MutT is an 8-oxo-dGTP diphosphatase, an enzyme that hydrolyses an oxidized nucleotide before it can enter DNA. Our target is the version from Anthocerotibacteraceae. The site lies mainly on its C-terminal helices and the loop between them, with nearby strands along one edge. The binder is a nanobody of 116 residues.

Target sequence: MNLPHKSVVVGLIVRDRKVLIDRRLDQGFLGGMWELPGGKVEPGETPEAAVAREIAEELNIQVAVGELLTVVEHPYPQFTLTLRCYRCDYRAGTPETRASQEIRWVCPKELTDFPFPPATVELFARIGNFLAGLKQSCP

Starting nanobody: QVQLVESGGGLVRTGGSLRLSCAASGSSDGIYVAKWYRQAPGLQREWIATITNNGYTEYASSVEGRFTGSRENEETVYLYLNNLEPEDTAVYYCEVLYFSTSNSYWGQGTQVTVSS

Modelled complex:
Amino acid sequence: MNLPHKSVVVGLIVRDRKVLIDRRLDQGFLGGMWELPGGKVEPGETPEAAVAREIAEELNIQVAVGELLTVVEHPYPQFTLTLRCYRCDYRAGTPETRASQEIRWVCPKELTDFPFPPATVELFARIGNFLAGLKQSCP
Amino acid sequence: QVQLVESGGGLVRTGGSLRLSCAASGSSDGIYVAKWYRQAPGLQREWIATITNNGYTEYASSVEGRFTGSRENEETVYLYLNNLEPEDTAVYYCEVLYFSTSNSYWGQGTQVTVSS
Repeated sequence: MNLPHKSVVVGLIVRDRKVLIDRRLDQGFLGGMWELPGGKVEPGETPEAAVAREIAEELNIQVAVGELLTVVEHPYPQFTLTLRCYRCDYRAGTPETRASQEIRWVCPKELTDFPFPPATVELFARIGNFLAGLKQSCP
Repeated sequence: QVQLVESGGGLVRTGGSLRLSCAASGSSDGIYVAKWYRQAPGLQREWIATITNNGYTEYASSVEGRFTGSRENEETVYLYLNNLEPEDTAVYYCEVLYFSTSNSYWGQGTQVTVSS
């Protein structure tokens, strides 16, 4: 059977060695979990453009989209997922909760204290060297 | 040096149950995420389960409802295999990832054989 495919991008938004995470609205069984900002790549859109667009839409901030940090592939029962994580360097704006109930800037060492979906937990593990580089100087 | 040992495989009849274990040693960090895979002869390795540090789990559709993953402690995770079928015959592998290193670690695998 040929399952539908979803292409999703998320941004690891870095400011002063902290990263931005947001908390889902309290709907459904995933309600209240934390995530990285991001969304689906639209037809005709590059992944880099998608992550910048989603960040602007969800948070009303400007970022510089940097390198692709990792790709996580996950075969859910109803669809296959490709999740791309980009480094995004904060440039301007005050983050707004347009698509979430809460946002936080956290030191990387604090990430293990928050409940993330399994795909995002795997993502953090795979970029552990990058996160470790931020941890040493996080205020 | 991280060492990973899978155990608990064996020969079981159709409808039987087994408990697989994945035990990590040699790291001061706890397991951040553990993933279970299996590989039947002549087939590609198949992801079957994920268990996170917070105890959340995901399963491949081929095993959902029959297999259950759990975290015993920071060093050990289990995979309970229930209602086994001959199609479940495979070598089962555990992959462990830690938060701080980006490296993944694999065991040598444990054989599960389900007879008719």

All structures and effects here come from computation, not experiment. Residues are numbered sequentially along each chain, with no antibody scheme. Substitutions are always in the binder, and each trial is compared with the parent, the best design so far.

### Trial 1: Asn54Tyr/Phe99Ser

Asn54 in CDR2 hydrogen-bonds to the backbone of target Phe114, and Phe99 in CDR3 rests on target Pro108, Leu111, Thr112, Phe124 and Leu131. The predicted verdict on the pair is greatly reduced binding. No reliable pose emerges. Stripping a ring from a hydrophobic patch is a plausible cause, but the substitutions are not tested separately.

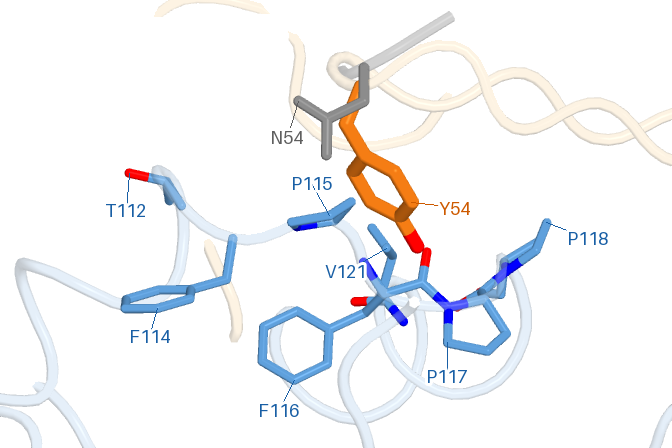
Asn54Tyr laid onto the parent's pose near target Phe114 and Pro115, with the old side chain gray, the new one orange and target residues blue. These views use one predicted model apiece and draw its polar contacts as dashes; the text follows the consensus of the predictions, so the two can differ.

### Trial 2: Ser100Gly

Ser100 in CDR3 only grazes target Gly128, Asn129 and Lys135. When introduced into this binder, Ser100Gly is predicted to impair binding. Binder Ser102 gains a backbone hydrogen bond to target Ala125, but Asn54 loses its bond and Lys35 stops packing on target Glu122. Glycine's flexibility may let the binder settle differently.

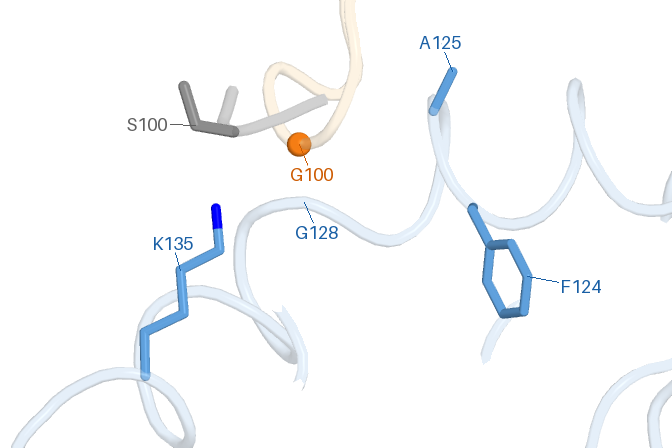
Ser100Gly near target Phe124, Ala125, Gly128 and Lys135.

### Trial 3: Val33Lys

Val33 in CDR1 packs against target Val121. Now, when it comes to Val33Lys, predicted binding gets much worse, and the complex cannot be modelled with confidence. A charged group is probably costly to bury against this nonpolar side chain.

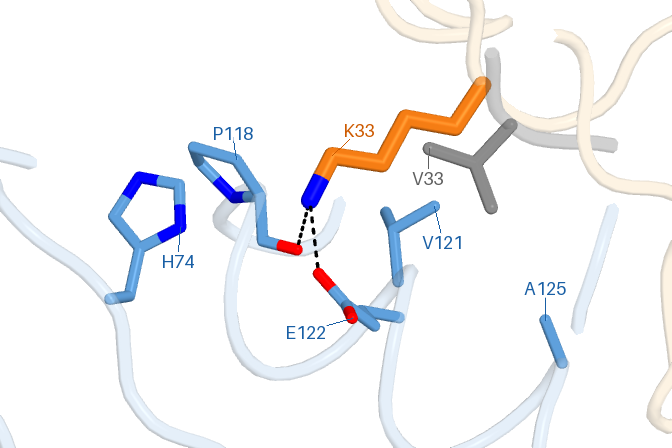
Val33Lys near target Pro118, Val121 and Glu122.

### Trial 4: Tyr56Trp/Glu95Asn/Phe99Tyr/Ser100Leu

Tyr56 in CDR2 contacts target Met33, and Glu95 in CDR3 forms a salt bridge with target Arg126. Phe99 covers its hydrophobic patch, while Ser100 is peripheral. With these substitutions, the binder appears in the model to bind far less tightly.

Trp56 and Leu100 reach more target surface, and Tyr99 hydrogen-bonds to the backbone of target Pro108. However, the salt bridge disappears, as do Asn54's bond and the packing on target Glu122 and Arg126. Added bulk may disturb the wider fit.

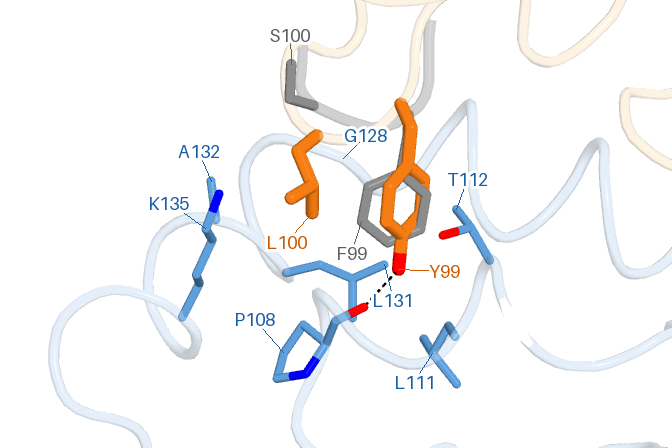
Phe99Tyr and Ser100Leu near target Pro108, Leu111, Leu131 and Lys135.

### Trial 5: Asn54Arg

Asn54 still bonds to the backbone of target Phe114. Predicted binding after Asn54Arg is better than the parent's. Arginine bonds instead to the backbone of target Asp113 and packs on Asp113 and Pro115, so its longer chain probably helps by covering more of this loop. The variant becomes the parent.

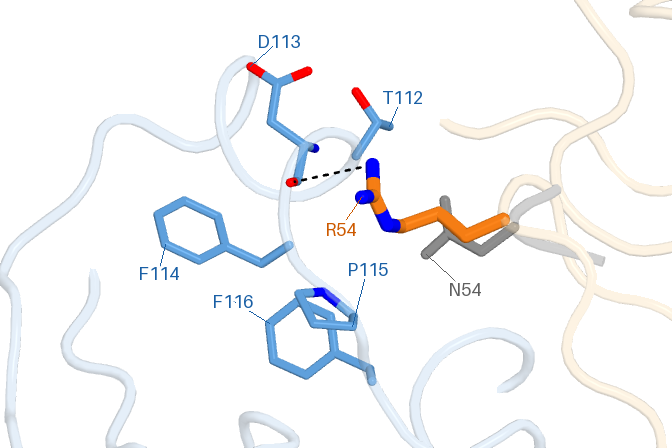
Asn54Arg beside target Asp113, Phe114 and Pro115.

### Trial 6: Ser100Gly

In this parent, Ser100 hydrogen-bonds to target Lys135. The predicted verdict on Ser100Gly is essentially unchanged binding, so the parent stays. The bond is lost, but the backbone of binder Ser102 gains one to target Asn129, perhaps in compensation. Compare trial 2: a substitution's effect depends on its background.

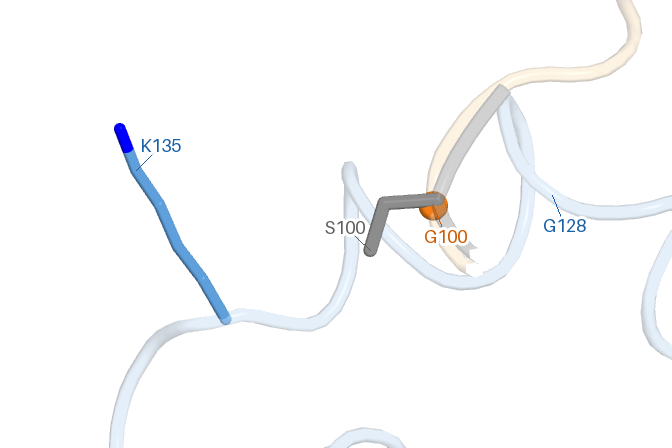
Ser100Gly near target Gly128 and Lys135.

### Trial 7: Tyr32Leu/Tyr56Asp/Tyr98Asp/Thr101Ile

Tyr32 in CDR1 spans target Thr112, Val121, Phe124 and Ala125, and Tyr56 lies on target Met33 and Pro115. Tyr98 and Thr101 in CDR3 make only glancing contact. Introduced together, these substitutions are predicted to impair binding severely. Leu32 keeps only Val121 and Ala125, Asp56 hardly reaches the target, and the other two remain marginal. Lost aromatic packing is a likely contributor.

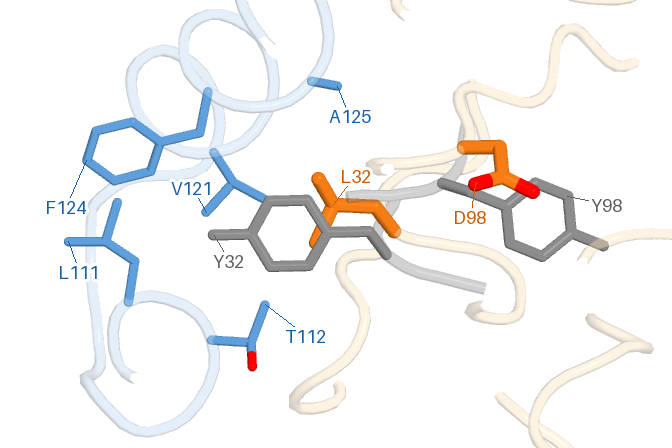
Tyr32Leu and Tyr98Asp near target Thr112, Val121, Phe124 and Ala125.

### Trial 8: Thr52Tyr

Thr52 in CDR2 sits against target Pro118 and Val121. When it comes to Thr52Tyr, predicted binding gets much worse. Tyrosine touches the same residues, but binder Val33 and Lys35 lose their packing and Arg54 loses its hydrogen bond. The ring seems too large, and may prop the surfaces apart.

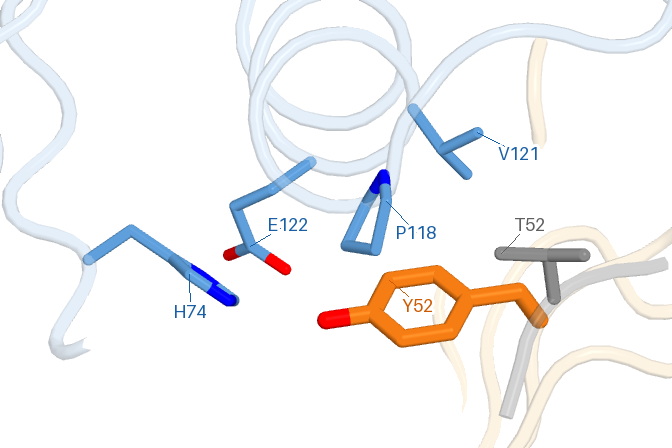
Thr52Tyr near target His74, Pro118, Val121 and Glu122.

### Trial 9: Val33Leu/Glu58Thr/Leu97Tyr/Ser100Gly

Val33 touches target Val121, while Glu58 in CDR2 hydrogen-bonds to target His74 and Tyr76. Leu97 in CDR3 packs on target Ala125 and Arg126, and Ser100 bonds to target Lys135. With these substitutions, the modelled binder appears to bind more tightly, and all are carried forward.

Leu33 extends to target Glu122, Thr58 retains packing on target Tyr76 and Pro118, and Tyr97 rests on Ala125. Several polar contacts vanish, including Glu58's bonds, Arg54's bond and the Glu95 salt bridge. Better shape matching may outweigh these losses, though no single substitution can take the credit.

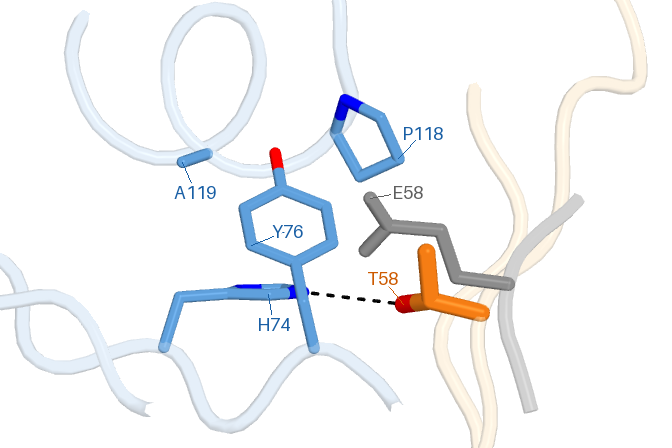
Glu58Thr near target His74, Tyr76 and Pro118.

### Trial 10: Leu33Gly/Tyr56Phe/Tyr97Phe/Gly100Val

Leu33 packs on target Val121 and Glu122, Tyr56 now on target Leu30 and Pro118, and Tyr97 on target Ala125. Gly100 is marginal. Predicted binding after these substitutions is worse than the parent's. Both phenylalanines gain contacts and Val100 stays peripheral, but Gly33 scarcely reaches Val121. Removing that side chain may leave a gap the rings cannot make up for.

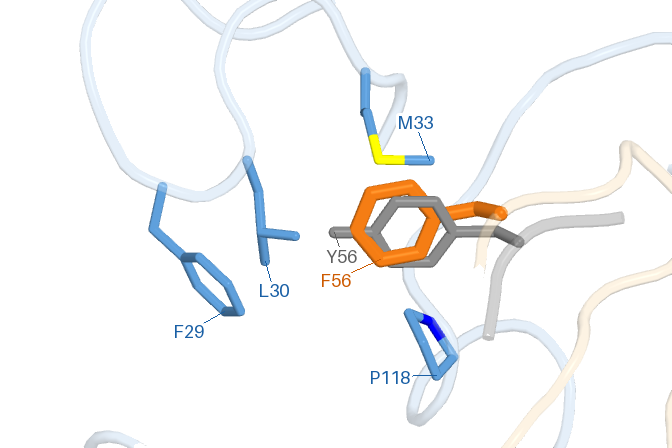
Tyr56Phe near target Phe29, Leu30, Met33 and Pro118.

### Trial 11: Thr52Ile/Arg54Lys

Thr52 contacts target Pro118 and Val121, and Arg54 now packs on target Phe114 and Pro115. The predicted verdict on the pair is reduced binding. Ile52 keeps the same partners, whereas Lys54 only brushes the loop. Positive charge alone seems insufficient at 54, although the extra bulk at 52 could also be responsible.

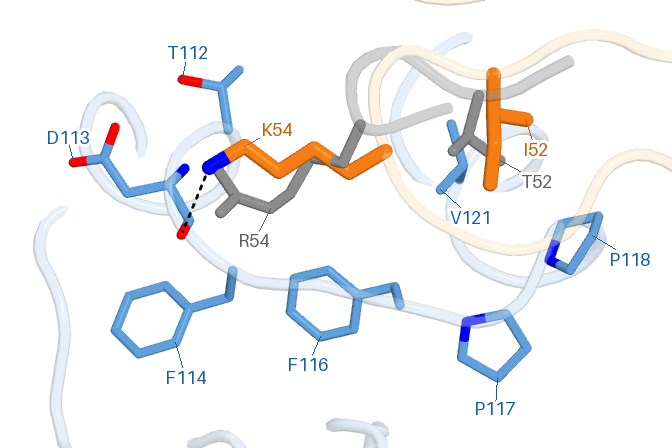
Arg54Lys and Thr52Ile near target Asp113, Phe114, Pro118 and Val121.

### Trial 12: Arg54Leu/Thr101Asp

Arg54 lies on target Phe114 and Pro115, and Thr101 skims target Ala125, Gly128 and Asn129. When introduced into this binder, the pair is predicted to improve binding, and it is carried forward. Both new residues keep the old contacts, and binder Ser102 gains packing on Asn129. Leucine may cover the loop without the cost of partly burying a charge, but Asp101 could contribute too.

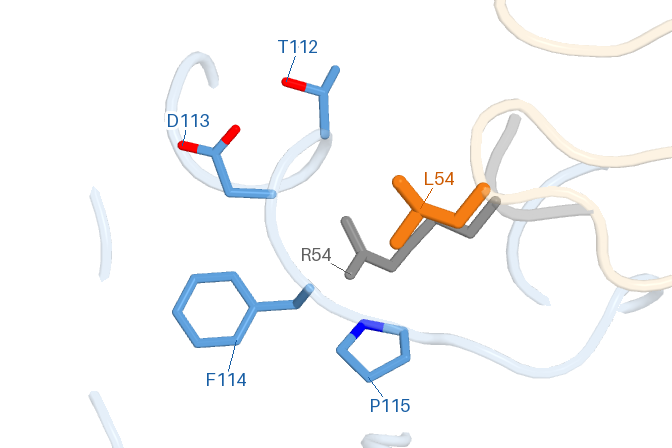
Arg54Leu beside target Asp113, Phe114 and Pro115.

### Trial 13: Ser102Arg

Ser102 in CDR3 hydrogen-bonds to the backbone of target Arg126, Gly128 and Asn129. When it comes to Ser102Arg, predicted binding gets much worse. Arginine still packs on Asn129, but the hydrogen bonds are gone. A small hydroxyl can nestle against the helix backbone in a way that a long, charged side chain probably cannot.

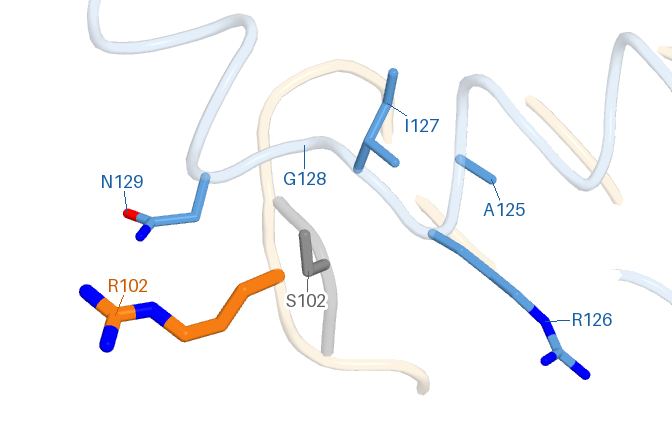
Ser102Arg near target Arg126, Gly128 and Asn129.

### Trial 14: Tyr32Ile/Tyr59Phe/Gly100Thr/Asp101Ser

Tyr32 covers target Thr112, Val121, Phe124 and Ala125. Tyr59 in CDR2 grazes target Pro77, and Gly100 and Asp101 lie at the rim. With these substitutions, the modelled binder appears to bind less tightly. Like leucine earlier, Ile32 misses Thr112 and Phe124, while the other new residues stay peripheral. Binder Ser102 also loses its bond to target Arg126. The result is consistent with position 32 needing a ring's reach.

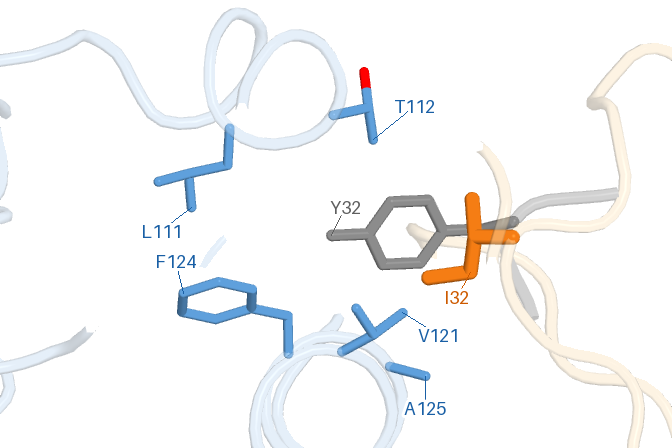
Tyr32Ile near target Thr112, Val121, Phe124 and Ala125.

### Trial 15: Tyr32Phe/Tyr97Glu

Tyr32 occupies the same patch, and Tyr97 packs on target Ala125 and Arg126. Predicted binding after the pair is far worse than the parent's. The binder adopts a different pose, with Glu97 forming a salt bridge to Arg126 and Phe32 moving onto Ala125 and Arg126. The new charge pair apparently does not make up for the original packing.

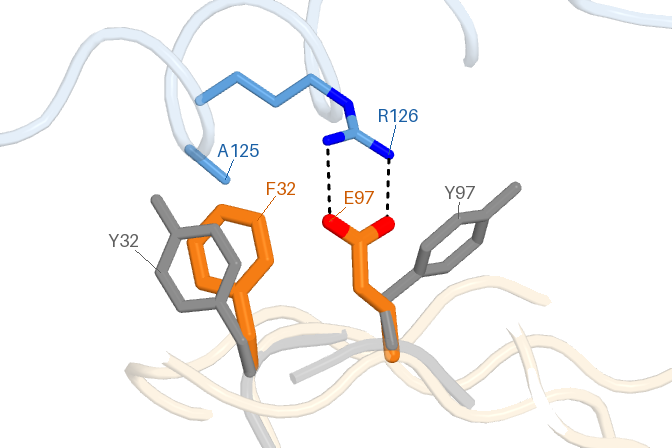
Tyr32Phe and Tyr97Glu near target Ala125 and Arg126, with the old binder laid onto the new pose.

### Trial 16: Tyr32Lys/Tyr97Asn

These tyrosines both rest on the target helix around Ala125. The predicted verdict on Tyr32Lys/Tyr97Asn is greatly reduced binding. No trustworthy pose is found, so there are no new contacts to interpret. Replacing both rings with polar side chains probably removes too much nonpolar surface.

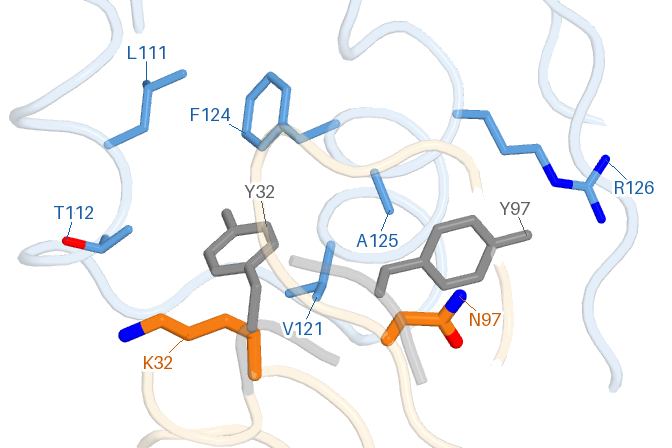
Tyr32Lys and Tyr97Asn near target Val121, Phe124, Ala125 and Arg126.

### The design and its target

The best design overall comes from trial 12 and carries Val33Leu/Asn54Leu/Glu58Thr/Leu97Tyr/Ser100Gly/Thr101Asp. Its interface is modelled with confidence, and it is predicted to bind far better than the starting nanobody.

Final sequence: QVQLVESGGGLVRTGGSLRLSCAASGSSDGIYLAKWYRQAPGLQREWIATITNLGYTTYASSVEGRFTGSRENEETVYLYLNNLEPEDTAVYYCEVYYFGDSNSYWGQGTQVTVSS

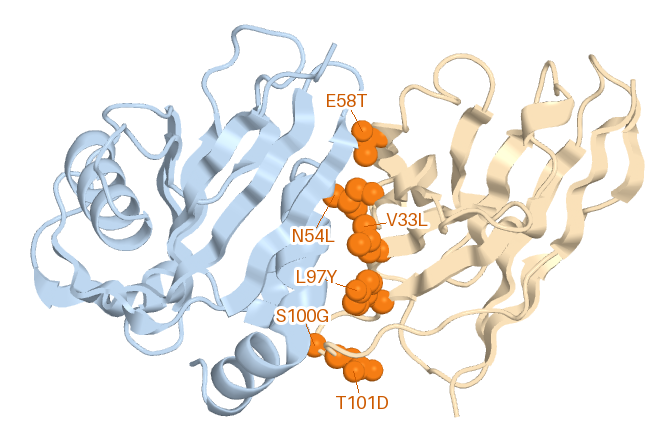
The final complex, with the target pale blue, the binder pale orange and side chains that differ from the start as orange spheres.

The predictions favor close, largely nonpolar packing on the target's helices. Binder Tyr32, Leu33 and Tyr97 cover the stretch from target Val121 to Arg126, and Phe99 covers target Pro108, Leu111 and Leu131. Keep rings at 32 and 99, a hydrophobic side chain at 33 and a sizeable uncharged one at 97, remembering that most of this evidence comes from combined substitutions.

In CDR2, the models favor compact threonine at 52, leucine at 54 against target Phe114 and Pro115, and an aromatic residue at 56. The polar contact with the clearest support is binder Ser102's bonding to the target backbone. The salt bridge from binder Lys35 to target Glu122 is also present in the final design, but is never tested directly.

The predictions argue against lysine at 33, a large ring at 52, arginine at 102, and giving up aromatic packing for charged or polar side chains.